# Recognition of Protein E6 by a Helical Minibinder

Loops offer a binder backbone groups that must trade water for well-placed hydrogen bonds, while neighbouring helices mix nonpolar side chains with charges that are costly to bury. A site on Protein E6 poses both problems for a 66-residue minibinder of three helices.

Target sequence: MLSSDINLRHTGHWLLMALPQSLRALQEYLGLENLSDLLCTCMYCGRYLSYADKVLFDHSGLKIFWQDGAFFGSCYCCVRATARVEFMSFFDRVVTVQQAERREGVPFTQIKVRCLGCLRELNHVEKCDVICSDSDCFIVRGSIRTVCVVCRIGL

Starting binder: MREERKKRAIRELREEIEYFRRRGSGRFWERIKEFADDENEEALEKLLEIYLSFLDYFLGRPDERQ

Modelled complex:
């Protein structure tokens, strides 16, 4: 499925493009004054997300799970548990920033890099810090991961 | 994989499944409850595949891989 229109394009595909993908955007779409008023359950455990869960979900750059008109997120505990299971099951090898760039064919700041421990997507400044500190990166299920400052200090 | 890492991963997955069983809710539990107690390798691989397919969706992958 390419575009949702005549020629159809790419996937971020029409169903994802038509629906809010962050909890803040969903809040606005529903006309809710406060994020606390948004009732969202965790796809994994079924609990309602706390305010902190909602903020962390969006901060991590995770996308709302839409199914049959219903929406779901993930609480922070389940995100971290899932990251741990993924790492234990699919960790491949450690790579340097330079090796990651060669693998992806683009500069490191253009690579989508998530934290190994919490899956939060690193921003540009954080990627620059990884470069300057020559921190280790990890290949997990074909993706480049690194350890964010919060997870590094032992959260 | 036959190594100790595979045994550890299986133990961690089963601990997470037990947590979800006690909750008795959530779309993941609904998807797996009929074979959550199976101990054969094929069932465990399927559990892991389902577990990660929800993660792929949250990560914004275009297709959910079969």
């Amino acid at each position: 499925m390419l575009s949702s229109d005549i020629n159809l394009r790419h996937t971020g595909h029409w169903l994802l493009m038509a629906l809010p993908q962050s909890l803040r955007a969903l809040q606005e779409y529903l006309g809710l004054e406060n994020l606390s008023d948004l009732l969202c359950t965790c796809m994994y455990c079924g609990r309602y997300l706390s305010y902190a869960d909602k903020v962390l979900f969006d901060h991590s750059g995770l996308k709302i799970f839409w199914q049959d008109g219903a929406f779901f997120g993930s609480c922070y505990c389940c995100v971290r548990a899932t990251a741990r299971v993924e790492f234990m099951s699919f960790f491949d090898r450690v790579v340097t920033v330079q090796q990651a760039e060669r693998r992806e064919g683009v500069p490191f700041t253009q690579i989508k890099v998530r934290c190994l421990g919490c899956l939060r997507e690193l921003n540009h400044v954080e990627k620059c810090d990884v470069i300057c500190s020559d921190s280790d990166c990890f290949i997990v299920r074909g993706s480049i991961r690194t350890v964010c400052v919060v997870c590094r200090i032992g959260l | 994989m036959r190594e100790e890492r595979k045994k550890r991963a299986i133990r961690e997955l089963r601990e997470e499944i037990e947590y979800f069983r006690r909750r008795g809710s959530g779309r993941f539990w609904e998807r797996i409850k009929e074979f959550a107690d199976d101990e054969n390798e094929e069932a465990l691989e399927k559990l892991l595949e389902i577990y990660l397919s929800f993660l792929d969706y949250f990560l914004g992958r275009p297709d959910e891989r079969q």

All structures and binding outcomes here are computed, not measured. Each mutant is compared with the parent, meaning the best design so far.

## The rim of the site

R23A is predicted to be neutral for binding. Arg23, in the binder's first helix, hydrogen-bonds to the backbone of target Cys45 but lies against the like-charged target Arg47. Alanine only grazes both residues, so relief of repulsion may offset the lost bond. The starting design remains the parent.

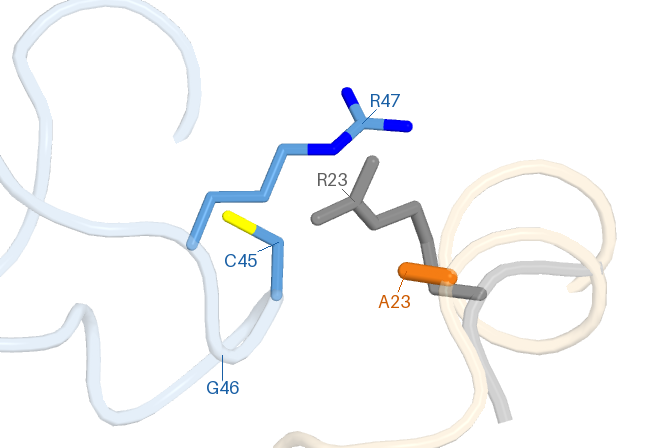
R23A beside target Cys45, Gly46 and Arg47, with the old side chain gray, the new one orange and target residues blue. Only one of the repeated predictions is pictured each time, with dashes for its possible hydrogen bonds; the text follows the consensus of the predictions, so the two can differ.

The L59F mutant shows greatly reduced predicted binding. Leu59, in the binder's third helix, rests against target Arg114, whereas the mutant has no reliable placement on the target. The larger, rigid ring may not fit, although there are no dependable contacts to confirm this.

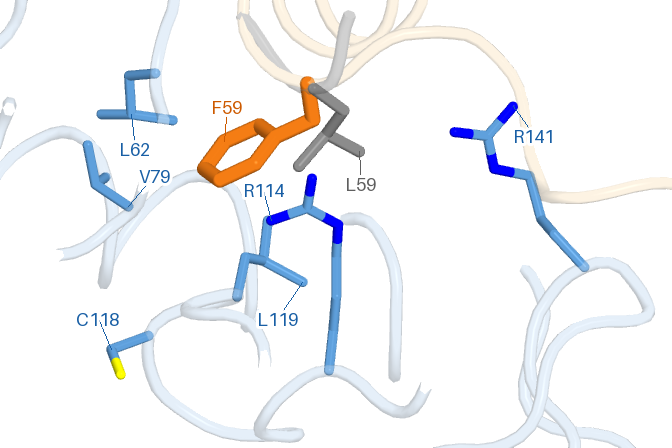
L59F among target Leu62, Val79, Arg114, Cys118, Leu119 and Arg141.

## Around the target's Met43–Cys45 loop, and the binder's tail

Relative to the parent, F20Y makes the modelled interaction stronger. Phe20, in the binder's first helix, lies against target Tyr44 and Cys45. Tyrosine keeps both contacts and also reaches target Cys78, suggesting that the hydroxyl usefully extends a ring that already fits. F20Y is carried forward.

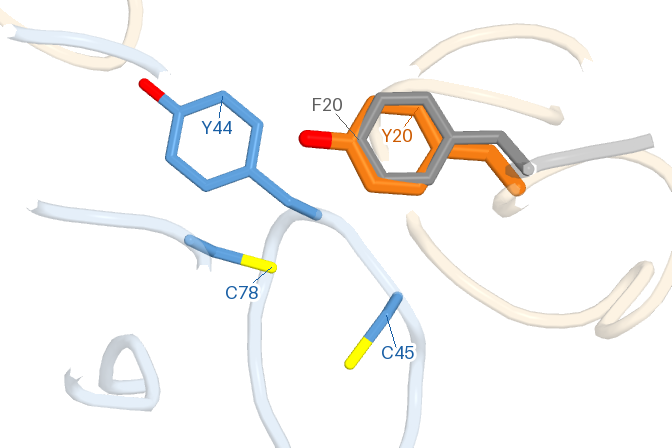
F20Y with target Tyr44, Cys45 and Cys78.

Under R27S, predicted affinity falls sharply. Arg27, in the binder's second helix, covers target Met43 and Phe72 and shares a main-chain hydrogen bond with Met43. Serine loses all of this and merely brushes target Cys45, from which binder Tyr19 also withdraws. The long arginine side chain may help hold the two backbones together.

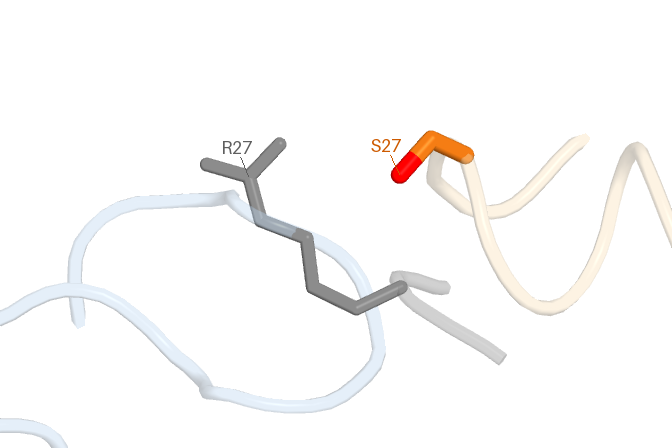
R27S, with the old binder laid onto the new pose and no target residue near enough to draw.

The R65K mutant seems, in the model, to bind about as strongly as the parent. Neither arginine nor lysine makes a lasting target contact from this position in the binder's tail, and the charge is conserved. The mutation is not kept.

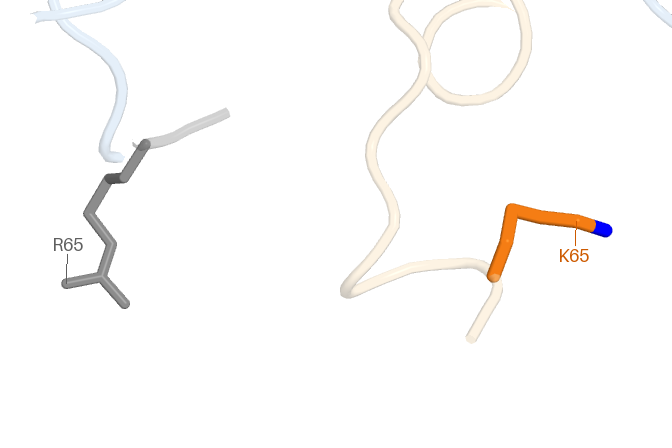
R65K, with the old binder superimposed on the new pose and no target residue within drawing range.

Y19E is predicted to be highly unfavorable for binding. Tyr19, in the binder's first helix, leans on target Cys45, but with glutamate no convincing complex emerges. A carboxylate may be a poor substitute for a ring beside this loop, though one lost contact does not clearly explain so large an effect.

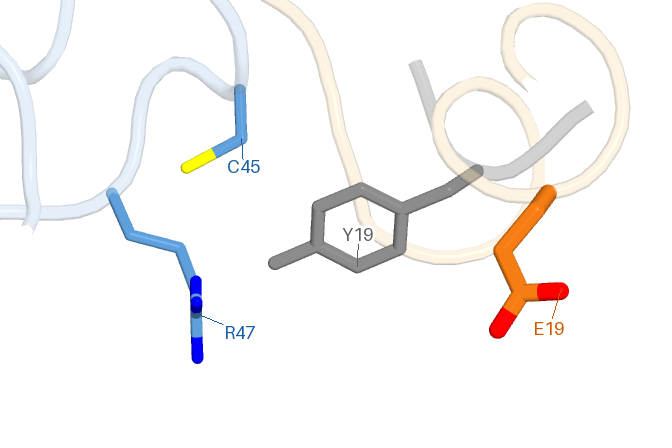
Y19E near target Cys45 and Arg47.

The F28Y mutant shows much weaker computed binding. Phe28, in the binder's second helix, touches target Tyr44 and pairs its backbone with that of target Met43. Tyrosine keeps the Tyr44 contact but loses the hydrogen bond, and the binder shifts. Binder Tyr19 leaves target Cys45, and binder Tyr20 leaves target Tyr44 and Cys78. Meanwhile, binder Leu13 meets target Val85, and binder Arg61 approaches the like-charged target Arg145. The original arrangement apparently cannot accommodate the hydroxyl.

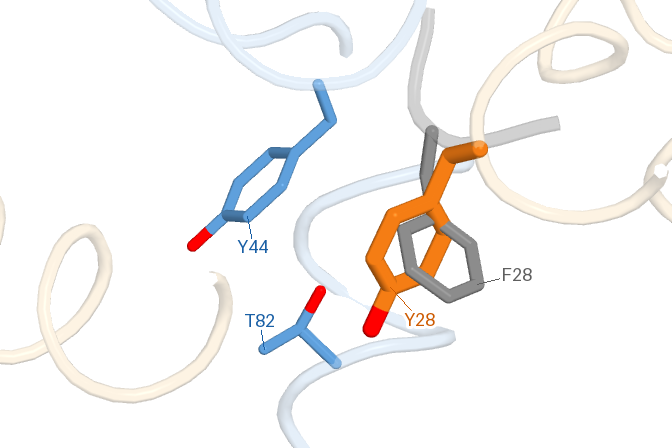
F28Y with target Tyr44 and Thr82, the old binder laid onto the new pose.

Relative to the parent, R27P weakens the predicted interaction. Proline retains contact with target Met43 and Phe72 and adds target Phe65, but the main-chain bond to Met43 disappears, as does the bond from binder Arg23 to target Cys45. Proline lacks an amide hydrogen and constrains the backbone, either of which could disturb the pairing.

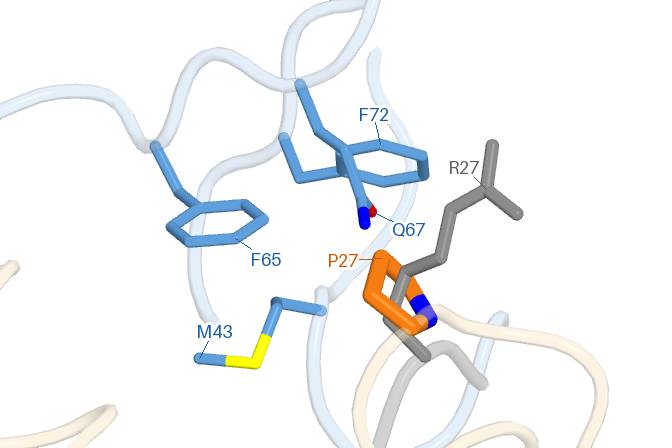
R27P against target Met43, Phe65, Gln67 and Phe72.

Under R27Q, computed affinity holds steady. Glutamine preserves the main-chain bond to target Met43 and the packing against target Met43 and Phe72, so a positive charge appears unnecessary here. The parent keeps arginine.

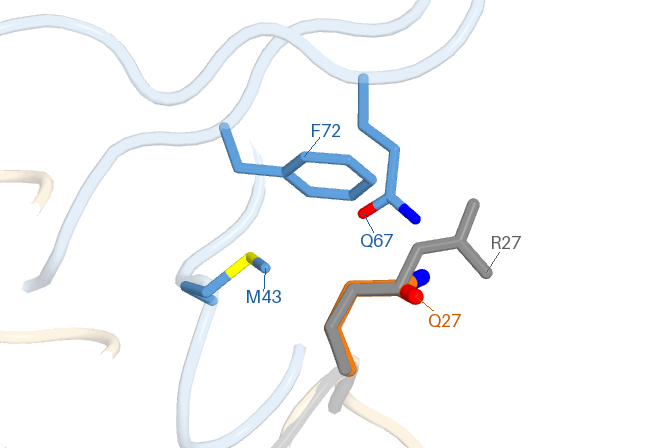
R27Q beside target Met43, Gln67 and Phe72.

## The central contacts and their surroundings

The L55I mutant is expected to bind less strongly than the parent. Leu55, in the binder's third helix, fits against target Thr82, Glu86 and Leu119. Isoleucine keeps its backbone hydrogen bond to target Tyr44 but no longer reaches Glu86, and binder Tyr51 loses its hydrogen bond to Thr82. Branching closer to the backbone probably suits this surface less well.

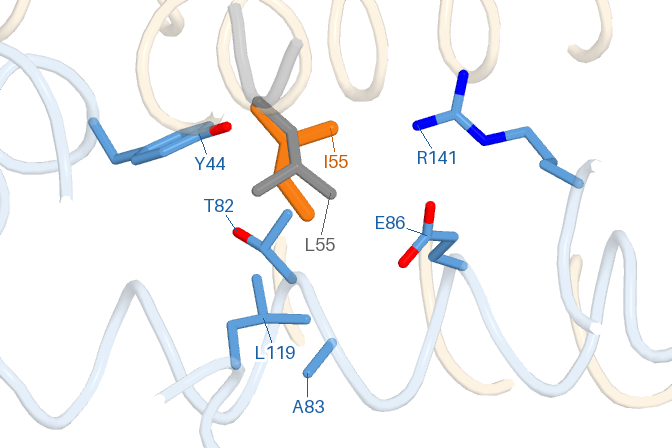
L55I among target Tyr44, Thr82, Ala83, Glu86, Leu119 and Arg141.

R27D is computed to be very unfavorable for binding. Where arginine lies across target Met43 and Phe72, aspartate yields no trustworthy bound arrangement. Like serine, it is probably too short to cover them, and it would also bring a charge close to their nonpolar surfaces.

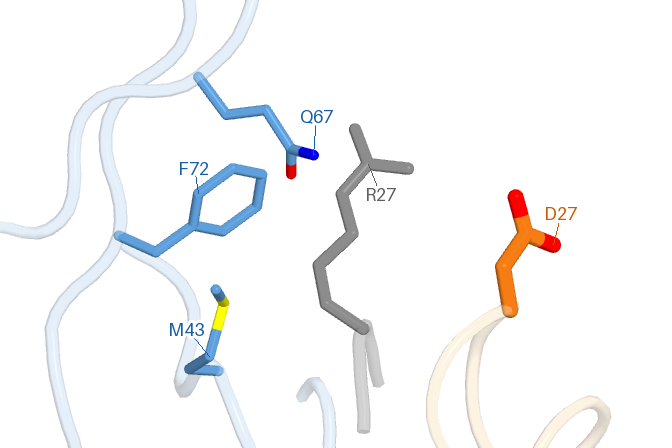
R27D laid onto the parent's pose, with target Met43, Gln67 and Phe72.

The R27Y mutant shows essentially unchanged predicted binding and is not adopted. Tyrosine keeps arginine's backbone bond and packing and adds target Phe65 and Gln67, while binder Tyr20 loses touch with target Cys78. Arginine, glutamine and tyrosine differ chemically, but each appears long enough to cover the patch while leaving the backbones paired.

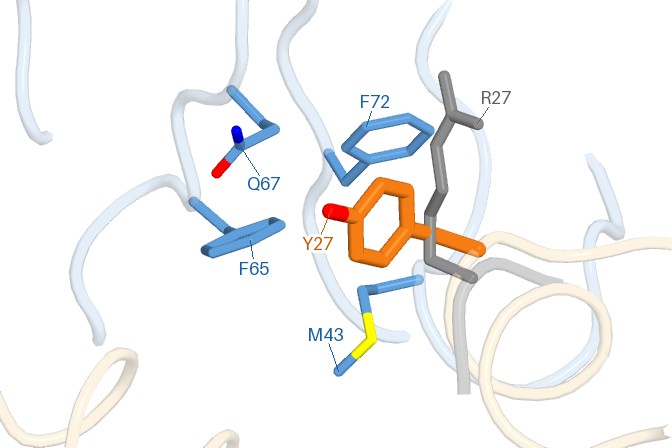
R27Y against target Met43, Phe65, Gln67 and Phe72.

Relative to the parent, Y20N makes the computed interaction weaker. Asparagine trades the ring's packing against target Tyr44, Cys45 and Cys78 for a hydrogen bond to the Cys45 backbone. Binder Arg23 and Tyr51 lose their bonds to target Cys45 and Thr82, respectively, although binder Arg5 gains contact with target Phe91. A small polar group seems unable to replace the aromatic surface.

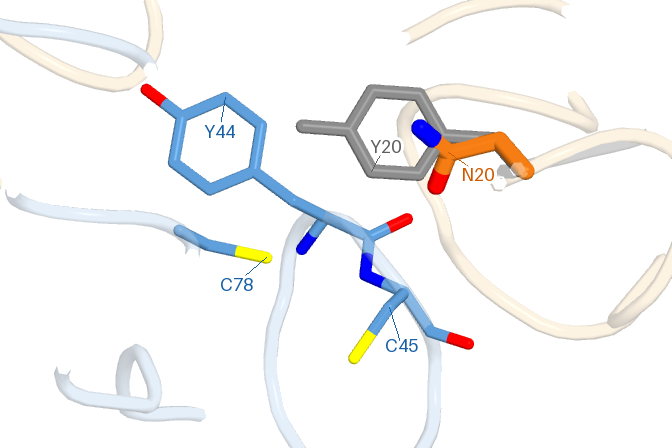
Y20N with target Tyr44, Cys45 and Cys78.

## The tail and the charged margins

Under E64T, modelled affinity stays level. Neither glutamate nor threonine engages the target steadily from the binder's tail, which is consistent with the outcome. The parent is unchanged.

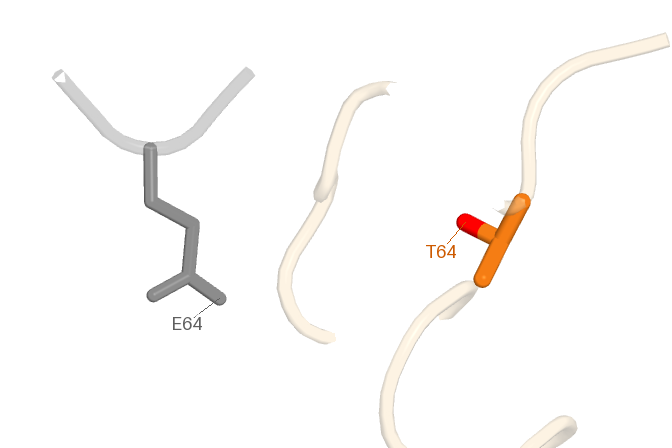
E64T, with the old binder laid onto the new pose and no target residue close enough to show.

In the prediction, the R23L mutant seems to bind about as strongly as the parent. Leucine still touches target Cys45 and Arg47, but both the hydrogen bond and the like-charge pairing vanish, and binder Tyr19 parts from Cys45. As with alanine, losses and gains may cancel. Arg23 stays in the binder.

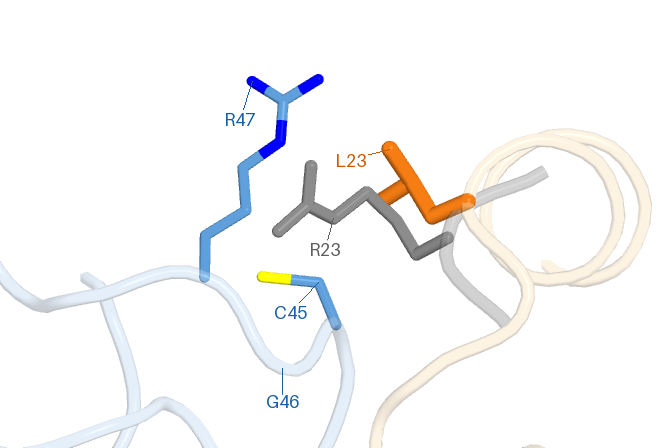
R23L beside target Cys45, Gly46 and Arg47.

E12R is neutral for predicted binding and is not retained. Glu12, in the binder's first helix, forms a salt bridge with target Arg84. Arginine replaces this with a like-charge approach but lies along target Arg84 and Met88. The new packing may compensate, or the bridge may contribute little.

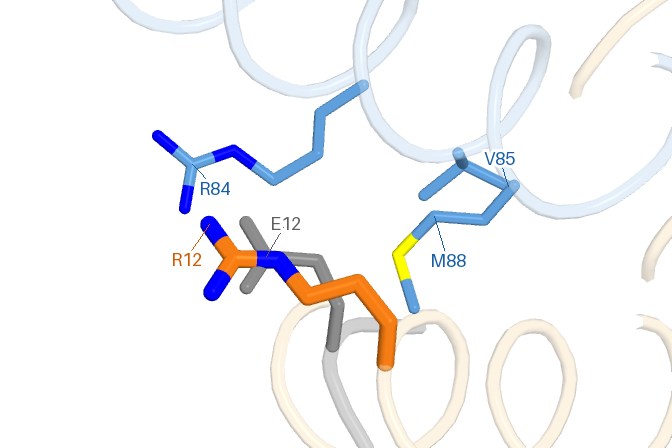
E12R near target Arg84, Val85 and Met88.

The L52M mutant shows improved predicted binding and becomes the parent. Leu52, in the binder's third helix, contacts target Glu86 and Phe90, and the longer, flexible methionine also reaches target Arg141. The backbones of binder Tyr51 and Leu55 lose their hydrogen bonds to target Tyr44, and Tyr51 loses its bond to target Thr82. The extended packing plausibly outweighs these losses.

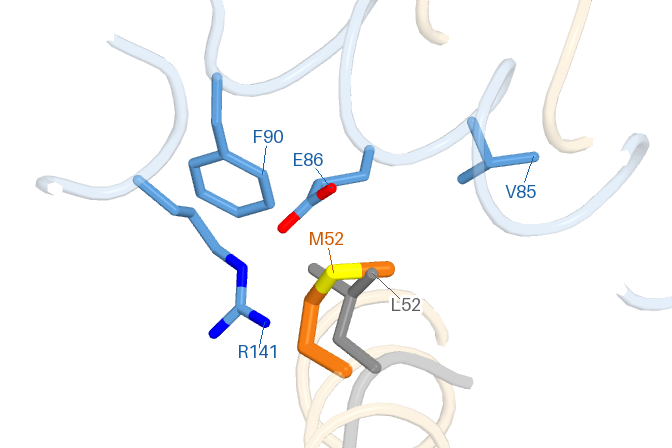
L52M among target Val85, Glu86, Phe90 and Arg141.

## The interface as a whole

The best design combines F20Y and L52M. Its interface is modelled with confidence, and it is predicted to bind far better than the starting binder.

Final sequence: MREERKKRAIRELREEIEYYRRRGSGRFWERIKEFADDENEEALEKLLEIYMSFLDYFLGRPDERQ

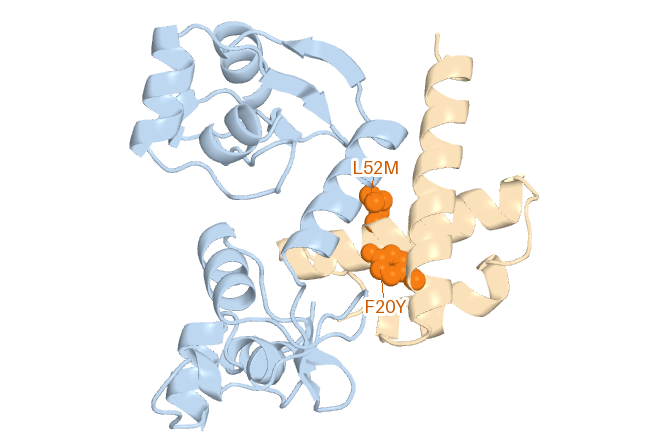
The final complex, with the target pale blue, the binder pale orange and the F20Y and L52M side chains as orange spheres.

The predictions favor a binder that surrounds the target's Met43–Cys45 loop with aromatic rings and pairs with its backbone. Among the binder residues tried, this means tyrosine at 19 and 20, phenylalanine at 28, and a long side chain at 27, whether arginine, glutamine or tyrosine. On the third helix, they favor methionine at 52 and leucine at 55 and 59. Binder Tyr51, Phe54, Tyr57 and Phe58 supply further aromatic contacts, and binder Asp56 forms a salt bridge with target Arg141, but these positions are untested.

The predictions disfavor short polar residues or proline at binder position 27, and replacing the ring with glutamate at 19 or asparagine at 20. Even modest changes of shape are best avoided where the fit appears close: a hydroxyl at 28, branching near the backbone at 55, or a ring at 59. Binder positions 12, 23, 64 and 65 tolerate the substitutions tried, which suggests that fit and backbone pairing matter more to this target than the charges at the margins.